Reshaping a nanobody against a Hymenobacter STAS domain

A lone tryptophan, the only one in the target sequence, sat on a beta strand at the heart of the binding site. The target was a STAS domain-containing protein from Hymenobacter, and the binder was a 120-residue nanobody. Every structure and outcome below came from a computer model and remains a prediction, unconfirmed by experiment.

Target sequence: MSATLNSVGTSRPAISALTPIDLDTVDAIQAIRTLAQQPEHARSNFLVDCSQLKCLRSLGVSYVVSQLLLLHQSGSGVWLCNVSPVLKRCLKLLRLDSLFRSV

Starting nanobody: QVQLVETGGGLVQAGGSLRLSCAASGNILSINITGWFRQAPGKQRELVAAIATDGGTDYADSVKGRFTISRDNTKGSVYLQMNSLKPEDTAVYYCAAGRDEGWFIIVEYWGRGTQVTVSS

Folding the sequences together gives this model.
Amino acid sequence: MSATLNSVGTSRPAISALTPIDLDTVDAIQAIRTLAQQPEHARSNFLVDCSQLKCLRSLGVSYVVSQLLLLHQSGSGVWLCNVSPVLKRCLKLLRLDSLFRSV
Amino acid sequence: QVQLVETGGGLVQAGGSLRLSCAASGNILSINITGWFRQAPGKQRELVAAIATDGGTDYADSVKGRFTISRDNTKGSVYLQMNSLKPEDTAVYYCAAGRDEGWFIIVEYWGRGTQVTVSS
């Protein structure tokens, strides 16, 4: 643990509102639109339970990652639980992949 | 691996207080954020409070001002002081821990939960 964790990480939305979302029943655009109807919570946090996601099996990891990125780009925090090893690896590689995409 | 054990739950009258404790063991350097979730019967699990290893804290709006999360840096234990309890705070409370990876937070470890019941 390091006192520099704040200096390494980017600013994050507060967790004052954490909205559970089931990506099998709503997509990120629907979730963002619904939250925007409540301006006080427009930049809230989403909790995504990744266990037994049918869309992960049927649409693949790239679909799930794109949905999570859409949530993040809306200014919301993204909290994940029950993340499979494959999905975790893909999410972690995205931070390193931004360096390679500039080539 | 990290194991989380909750204690301190119980039955309390409205307006009362409880203090929950979460003991972490194992590879605790692999985690940098710990929080409390709760789940009432028939409801979805919700985050109540979280604390980063650097001391940053945050709270759900429904508990802000009444609940305080804290961490013992020496033991790595995390506490939730719950004051001015209401019947709607009745739930199973789970300690959870994981890593803040920047644009996302992964919650990797869960305790078994401890029941908090607030009678009117």

Residues are numbered sequentially along each chain, without an antibody numbering scheme. That tryptophan was the target's W79, and the nanobody's I33, L47, I105 and V107 lay against it. The nanobody's CDR3 loop made backbone hydrogen bonds along the same strand, while its W103 and F104 reached toward nearby target leucines. Each design was made from the current lead and compared with it.

Design 1. E101T, in CDR3, came out ahead in the prediction and became the current lead. The glutamate had formed salt bridges with the target's K92 and R95. In a shifted pose, threonine instead hydrogen-bonded to the backbone of target L96 and touched D97 and S98. A short polar side chain may have suited this loop better than a long charged one.

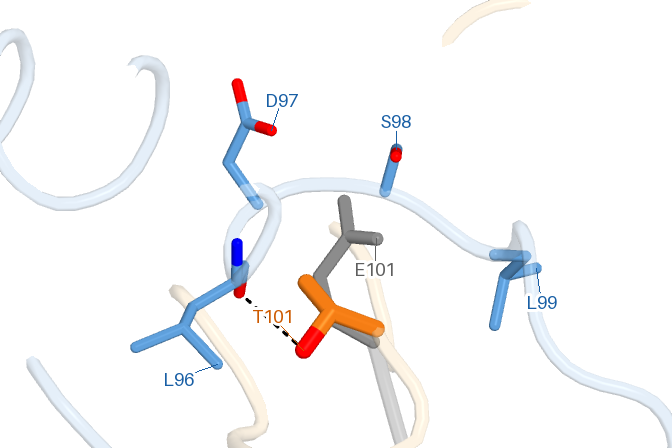
E101T near target L96, D97 and S98, with the old binder laid onto the new pose, the old side chain gray, the new one orange and target residues blue. Here and below, any dashes link polar atoms that lie close in one sampled model; a bond that most other predictions lack is treated as absent in the text.

Design 2. With I105V/V107L, predicted binding was stronger, and both CDR3 swaps were carried forward. The two positions kept their contact with target W79 and their backbone hydrogen bonds to the strand. The nanobody's W110 gained target C81, while its F37 and A50 left W79. The hydrophobic fit may have improved, though neither swap could be credited alone.

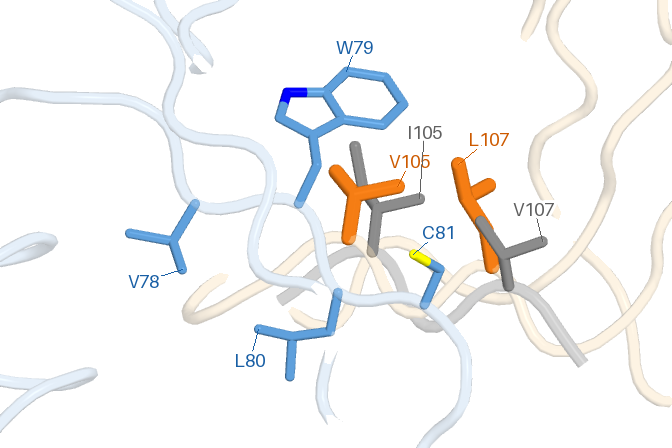
I105V/V107L beside target V78, W79, L80 and C81.

Design 3. T101E/L107V restored two starting residues and ranked far lower. Valine kept the strand contacts. Glutamate regained the salt bridges to target K92 and R95, but the binder moved and position 101 lost its hold on L96, D97 and S98. As in design 1, pairing charges seemed less useful here than fitting the loop.

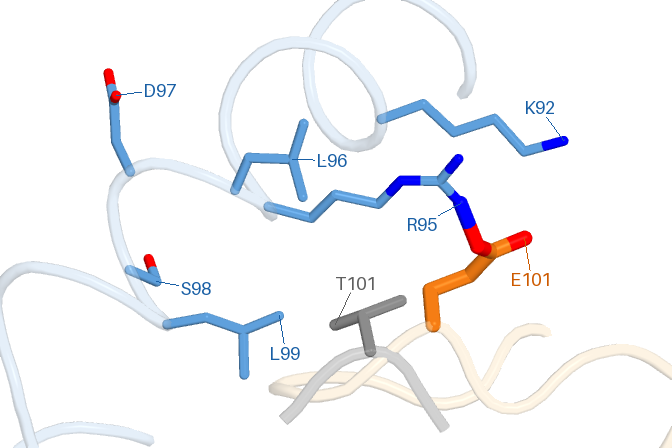
T101E among target K92, R95, L96, D97 and S98.

Design 4. F104Y weakened the modelled interaction. The CDR3 phenylalanine had nestled among the target's L68, L69, V78, L80, L91 and L96. Tyrosine hydrogen-bonded to target R95 but lost L68, L69 and L96, and the nanobody's T101 lost its backbone partner. A hydroxyl was probably hard to accommodate in so greasy a pocket.

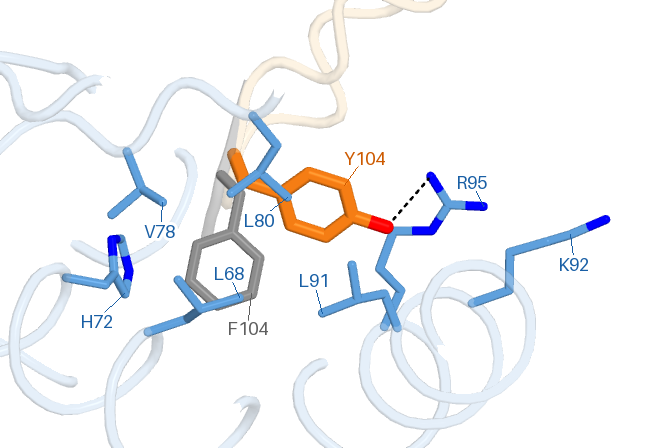
F104Y with target L68, V78, L80, L91 and R95.

Design 5. A52T/F104V fell far behind in the prediction. Position 52, in CDR2, made no lasting contact in either form. Valine at 104 reached only target V78 and L80, the binder repositioned, and T101 again lost its hydrogen bond. An underfilled pocket was the likelier cause.

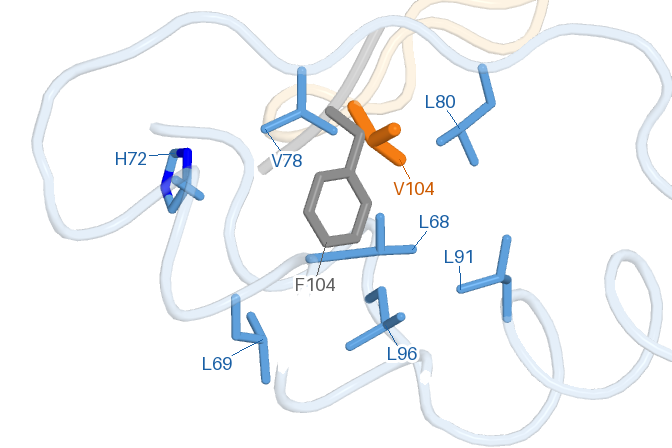
F104V with target L68, L69, V78, L80, L91 and L96.

Design 6. I106H ranked lower. This CDR3 position traded a contact with target D97 for one with V83. The more polar histidine may have fitted poorly, but that small exchange did not clearly explain the loss.

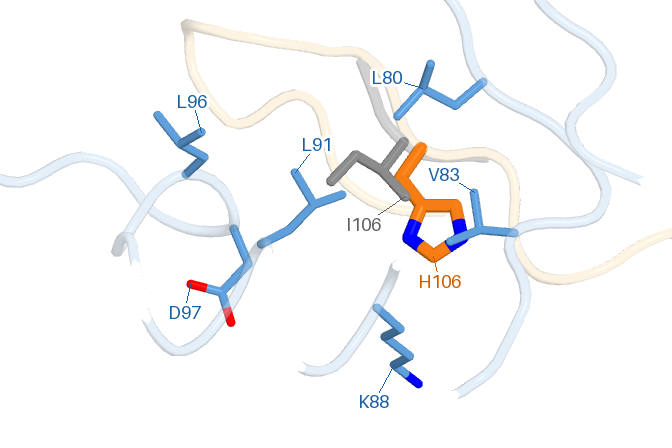
I106H near target V83, K88 and D97.

Design 7. For D100E/F104V, predicted binding was much weaker. Glutamate preserved the CDR3 salt bridge to target R12, while valine again gave up four pocket leucines and the pose changed. The resemblance to design 5 pointed to the missing ring, although F104V was never tried alone.

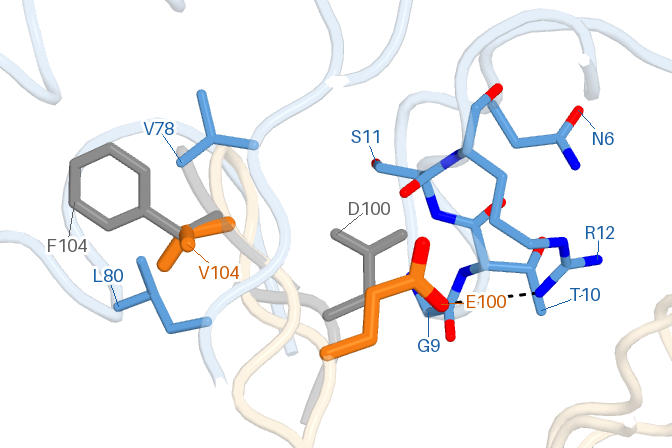
D100E/F104V with target R12, V78 and L80.

Design 8. R99D/T101I, both in CDR3, came out behind in the prediction. Position 99 exchanged a hydrogen bond to the backbone of target D97 for a salt bridge with K92. Isoleucine at 101 met target L91, K92 and R95, but had no hydroxyl to bond with L96. The nanobody's W103 also lost its hydrogen bond to target H72. The new contacts apparently did not repay these losses.

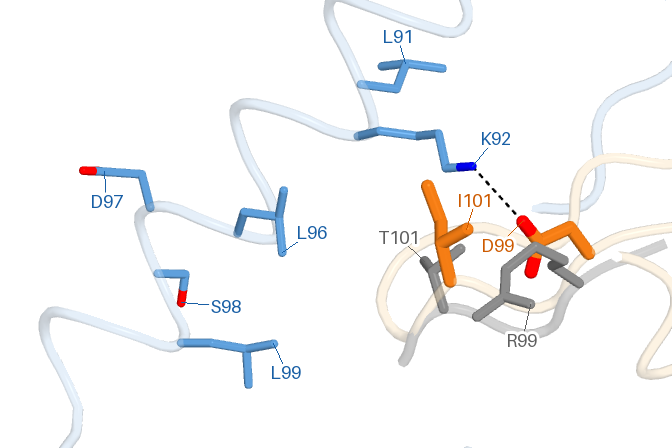
R99D/T101I near target L91, K92, L96 and D97.

Design 9. T57V/Y59H left the ranking essentially unchanged, and the current lead stayed. Both CDR2 positions were peripheral: 57 lost a faint contact with target T4, and 59 only grazed I15 before and after.

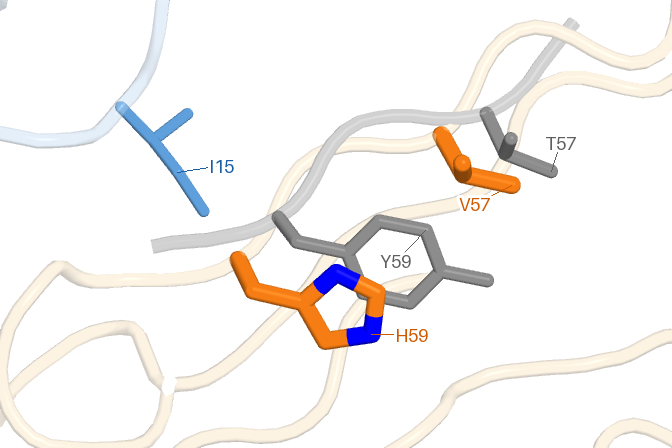
T57V/Y59H with target I15.

Design 10. Under I33W/T101A, the modelled interaction got much weaker. The CDR1 tryptophan still touched target W79. Alanine lost threonine's contacts with target L96, D97 and S98, making a backbone hydrogen bond to R95 instead, and the binder settled differently. The missing hydroxyl, the added bulk or both could have been responsible.

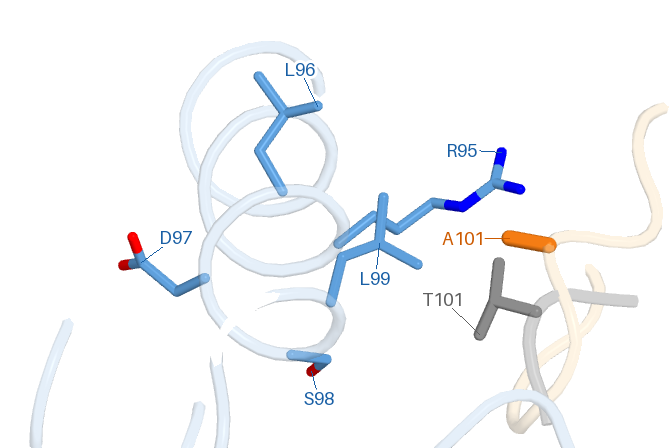
T101A near target R95, L96, D97 and S98.

Design 11. R99I came out level in the prediction and was not kept. Isoleucine only brushed target D97 and S98, so the arginine's hydrogen bond to the D97 backbone appeared dispensable.

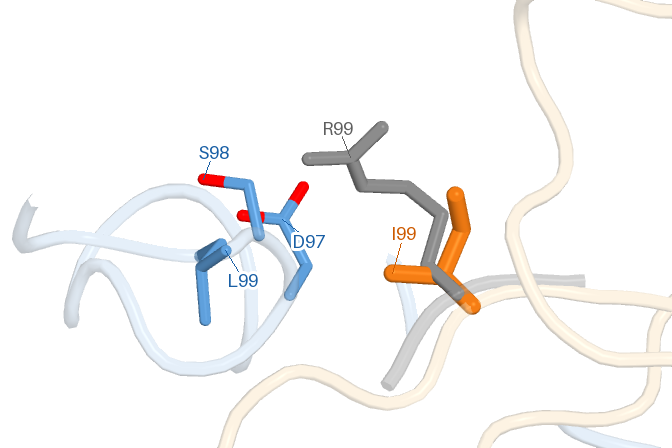
R99I beside target D97, S98 and L99.

Design 12. R99Y/D100K ranked far lower. Tyrosine made only glancing contacts with target K88 and D97, and lysine lost the salt bridge to R12. The binder shifted, taking its L47 off target I15 and its F104 off L91. Since position 99 had tolerated isoleucine, the charge reversal near R12 was the stronger suspect.

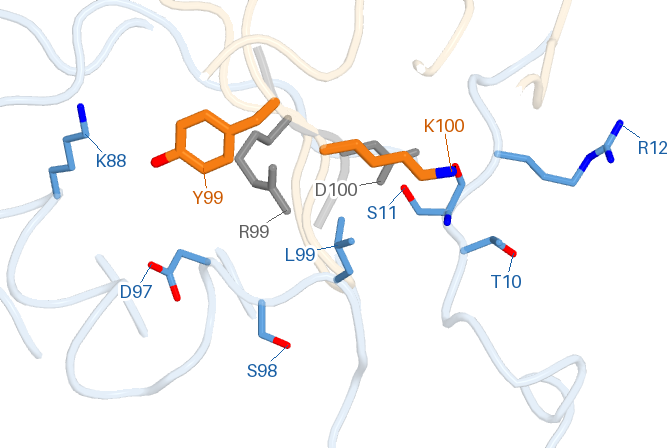
R99Y/D100K with target R12, K88, D97 and L99.

Design 13. T101E/L107I gave weaker predicted binding. Isoleucine preserved the strand contacts. Glutamate made only a backbone hydrogen bond to target R95, and in the altered pose the nanobody's F104 lost target L68 and L69. This fitted the idea that threonine helped seat the neighbouring aromatic residues.

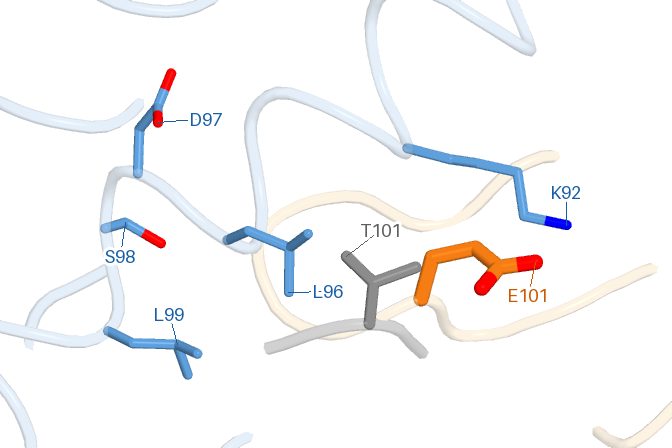
T101E near target K92, L96, D97 and S98.

Design 14. W103Q, also in CDR3, dropped far behind in the prediction. Glutamine kept the backbone hydrogen bond to target H72 and still touched H72 and L96, but no longer reached L69. So large a loss from a single swap suggested that the broad, mostly nonpolar ring itself mattered.

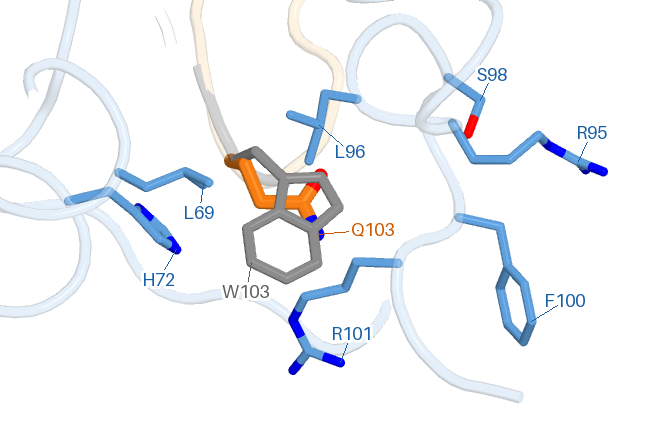
W103Q with target L69, H72, L96 and F100.

Design 15. G56Q/Y59S made no real difference to the ranking, so the current lead stood. In CDR2, neither glycine nor glutamine at 56 engaged the target, and serine at 59 skimmed target I15 as tyrosine had.

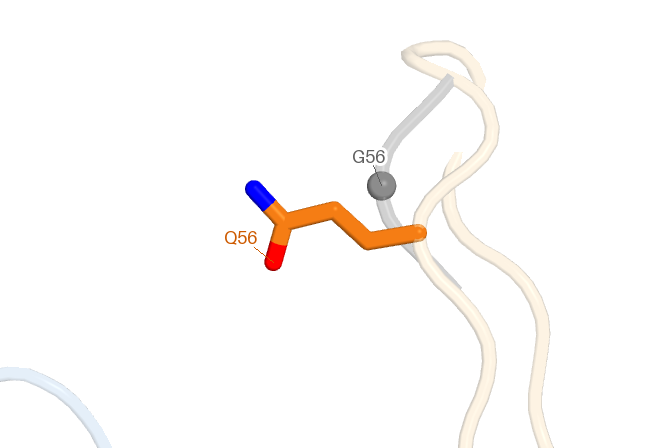
G56Q, with no target residue close enough to be drawn.

Design 16. With D54Y/D58Y in CDR2, the modelled interaction got weaker. Position 54 lost a marginal contact with target N6, while 58 still lay against I15. Removing two negative charges on the side facing target R12 may have hurt, but the contacts offered no clear explanation.

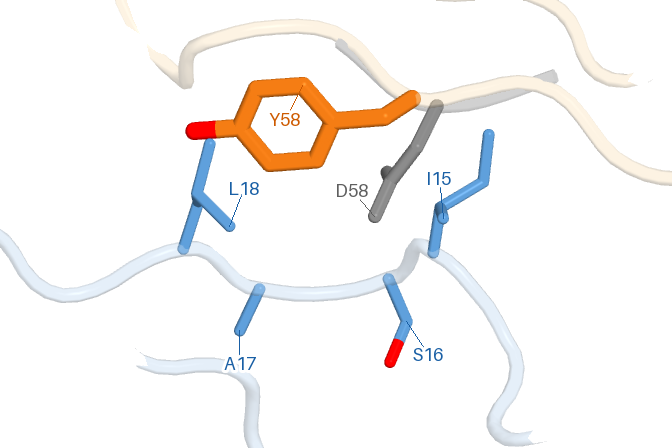
D58Y near target I15, S16, A17 and L18, with the old binder laid onto the new pose.

Design 17. N32Y/L107I made predicted binding much weaker. Position 32, in CDR1, lost a slight touch on target L99, while isoleucine kept the strand contacts and added C81. The binder moved, however, separating its Q44 from target P20 and breaking the salt bridges from its D100 and E108 to target R12 and K88. Either swap might have caused the movement.

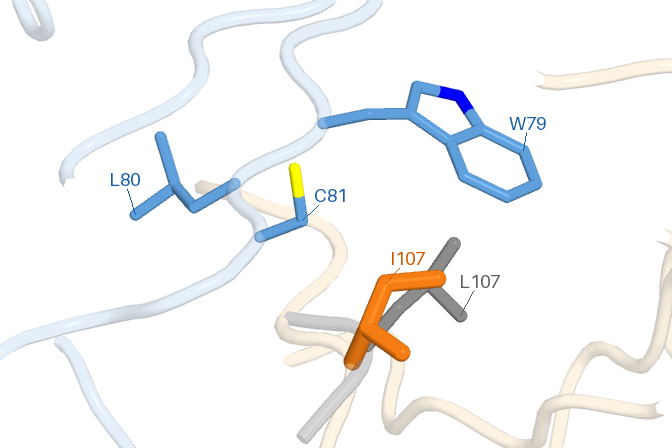
L107I beside target W79, L80 and C81.

Design 18. D54E/G56R ranked higher and became the current lead. Glutamate at 54 made no stable contact. Arginine at 56, where glycine had made none, lay along target R12 and hydrogen-bonded to its backbone, while the nanobody's D58 gained a salt bridge to R12. The nearby aspartate may have offset the repulsion between the two arginines. The contacts pointed to G56R, though it was not tried alone.

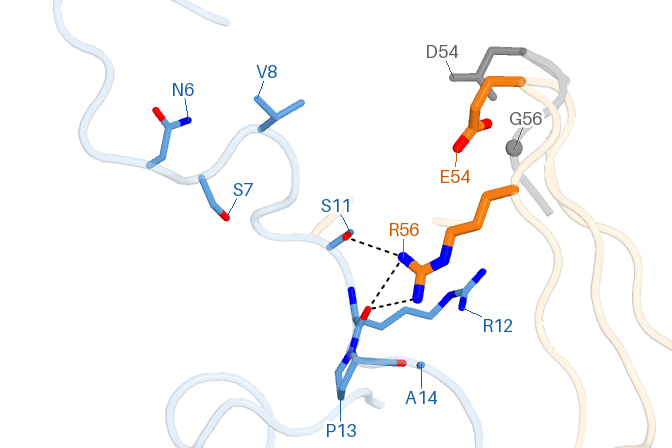
D54E/G56R near target N6, R12, P13 and A14.

Design 18 was the best overall, carrying D54E/G56R/E101T/I105V/V107L. It ranked far higher than the starting nanobody, and its interface was predicted with confidence.

Final nanobody: QVQLVETGGGLVQAGGSLRLSCAASGNILSINITGWFRQAPGKQRELVAAIATEGRTDYADSVKGRFTISRDNTKGSVYLQMNSLKPEDTAVYYCAAGRDTGWFVILEYWGRGTQVTVSS

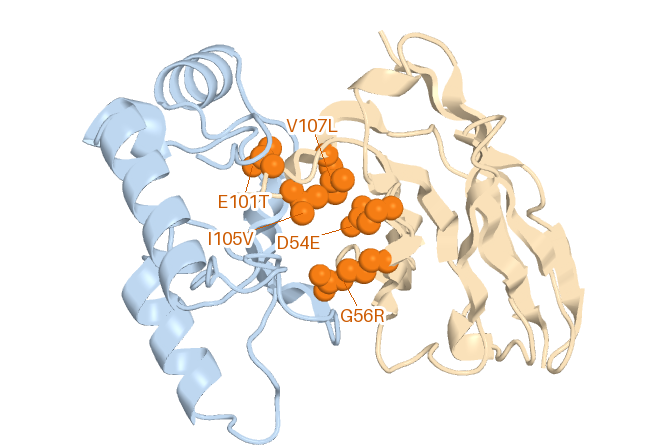
The final complex, with the target pale blue, the nanobody pale orange and the side chains that differ from the start as orange spheres.

The predictions favored a binder whose CDR3 paired with the target strand at V78 and L80, with aliphatic side chains around W79: valine at 105 and leucine at 107, supported by I33 and L47. Beside that strand, they favored phenylalanine at 104 to fill the leucine-lined pocket and tryptophan at 103 against target L69, H72 and L96. At 101, they preferred threonine, with a hydroxyl for the backbone of target L96. Around the edge, the best model placed acids at 58 and 100 against target R12, an arginine at 56 along the same residue, and E108 against target K88.

Binder positions 57, 59 and 99 tolerated some change. The changes to avoid, on these predictions, were shrinking either aromatic anchor, adding a hydroxyl at 104, placing histidine at 106, reversing the charge at 100, or giving up T101 for a salt bridge, though several of these were seen only alongside other swaps.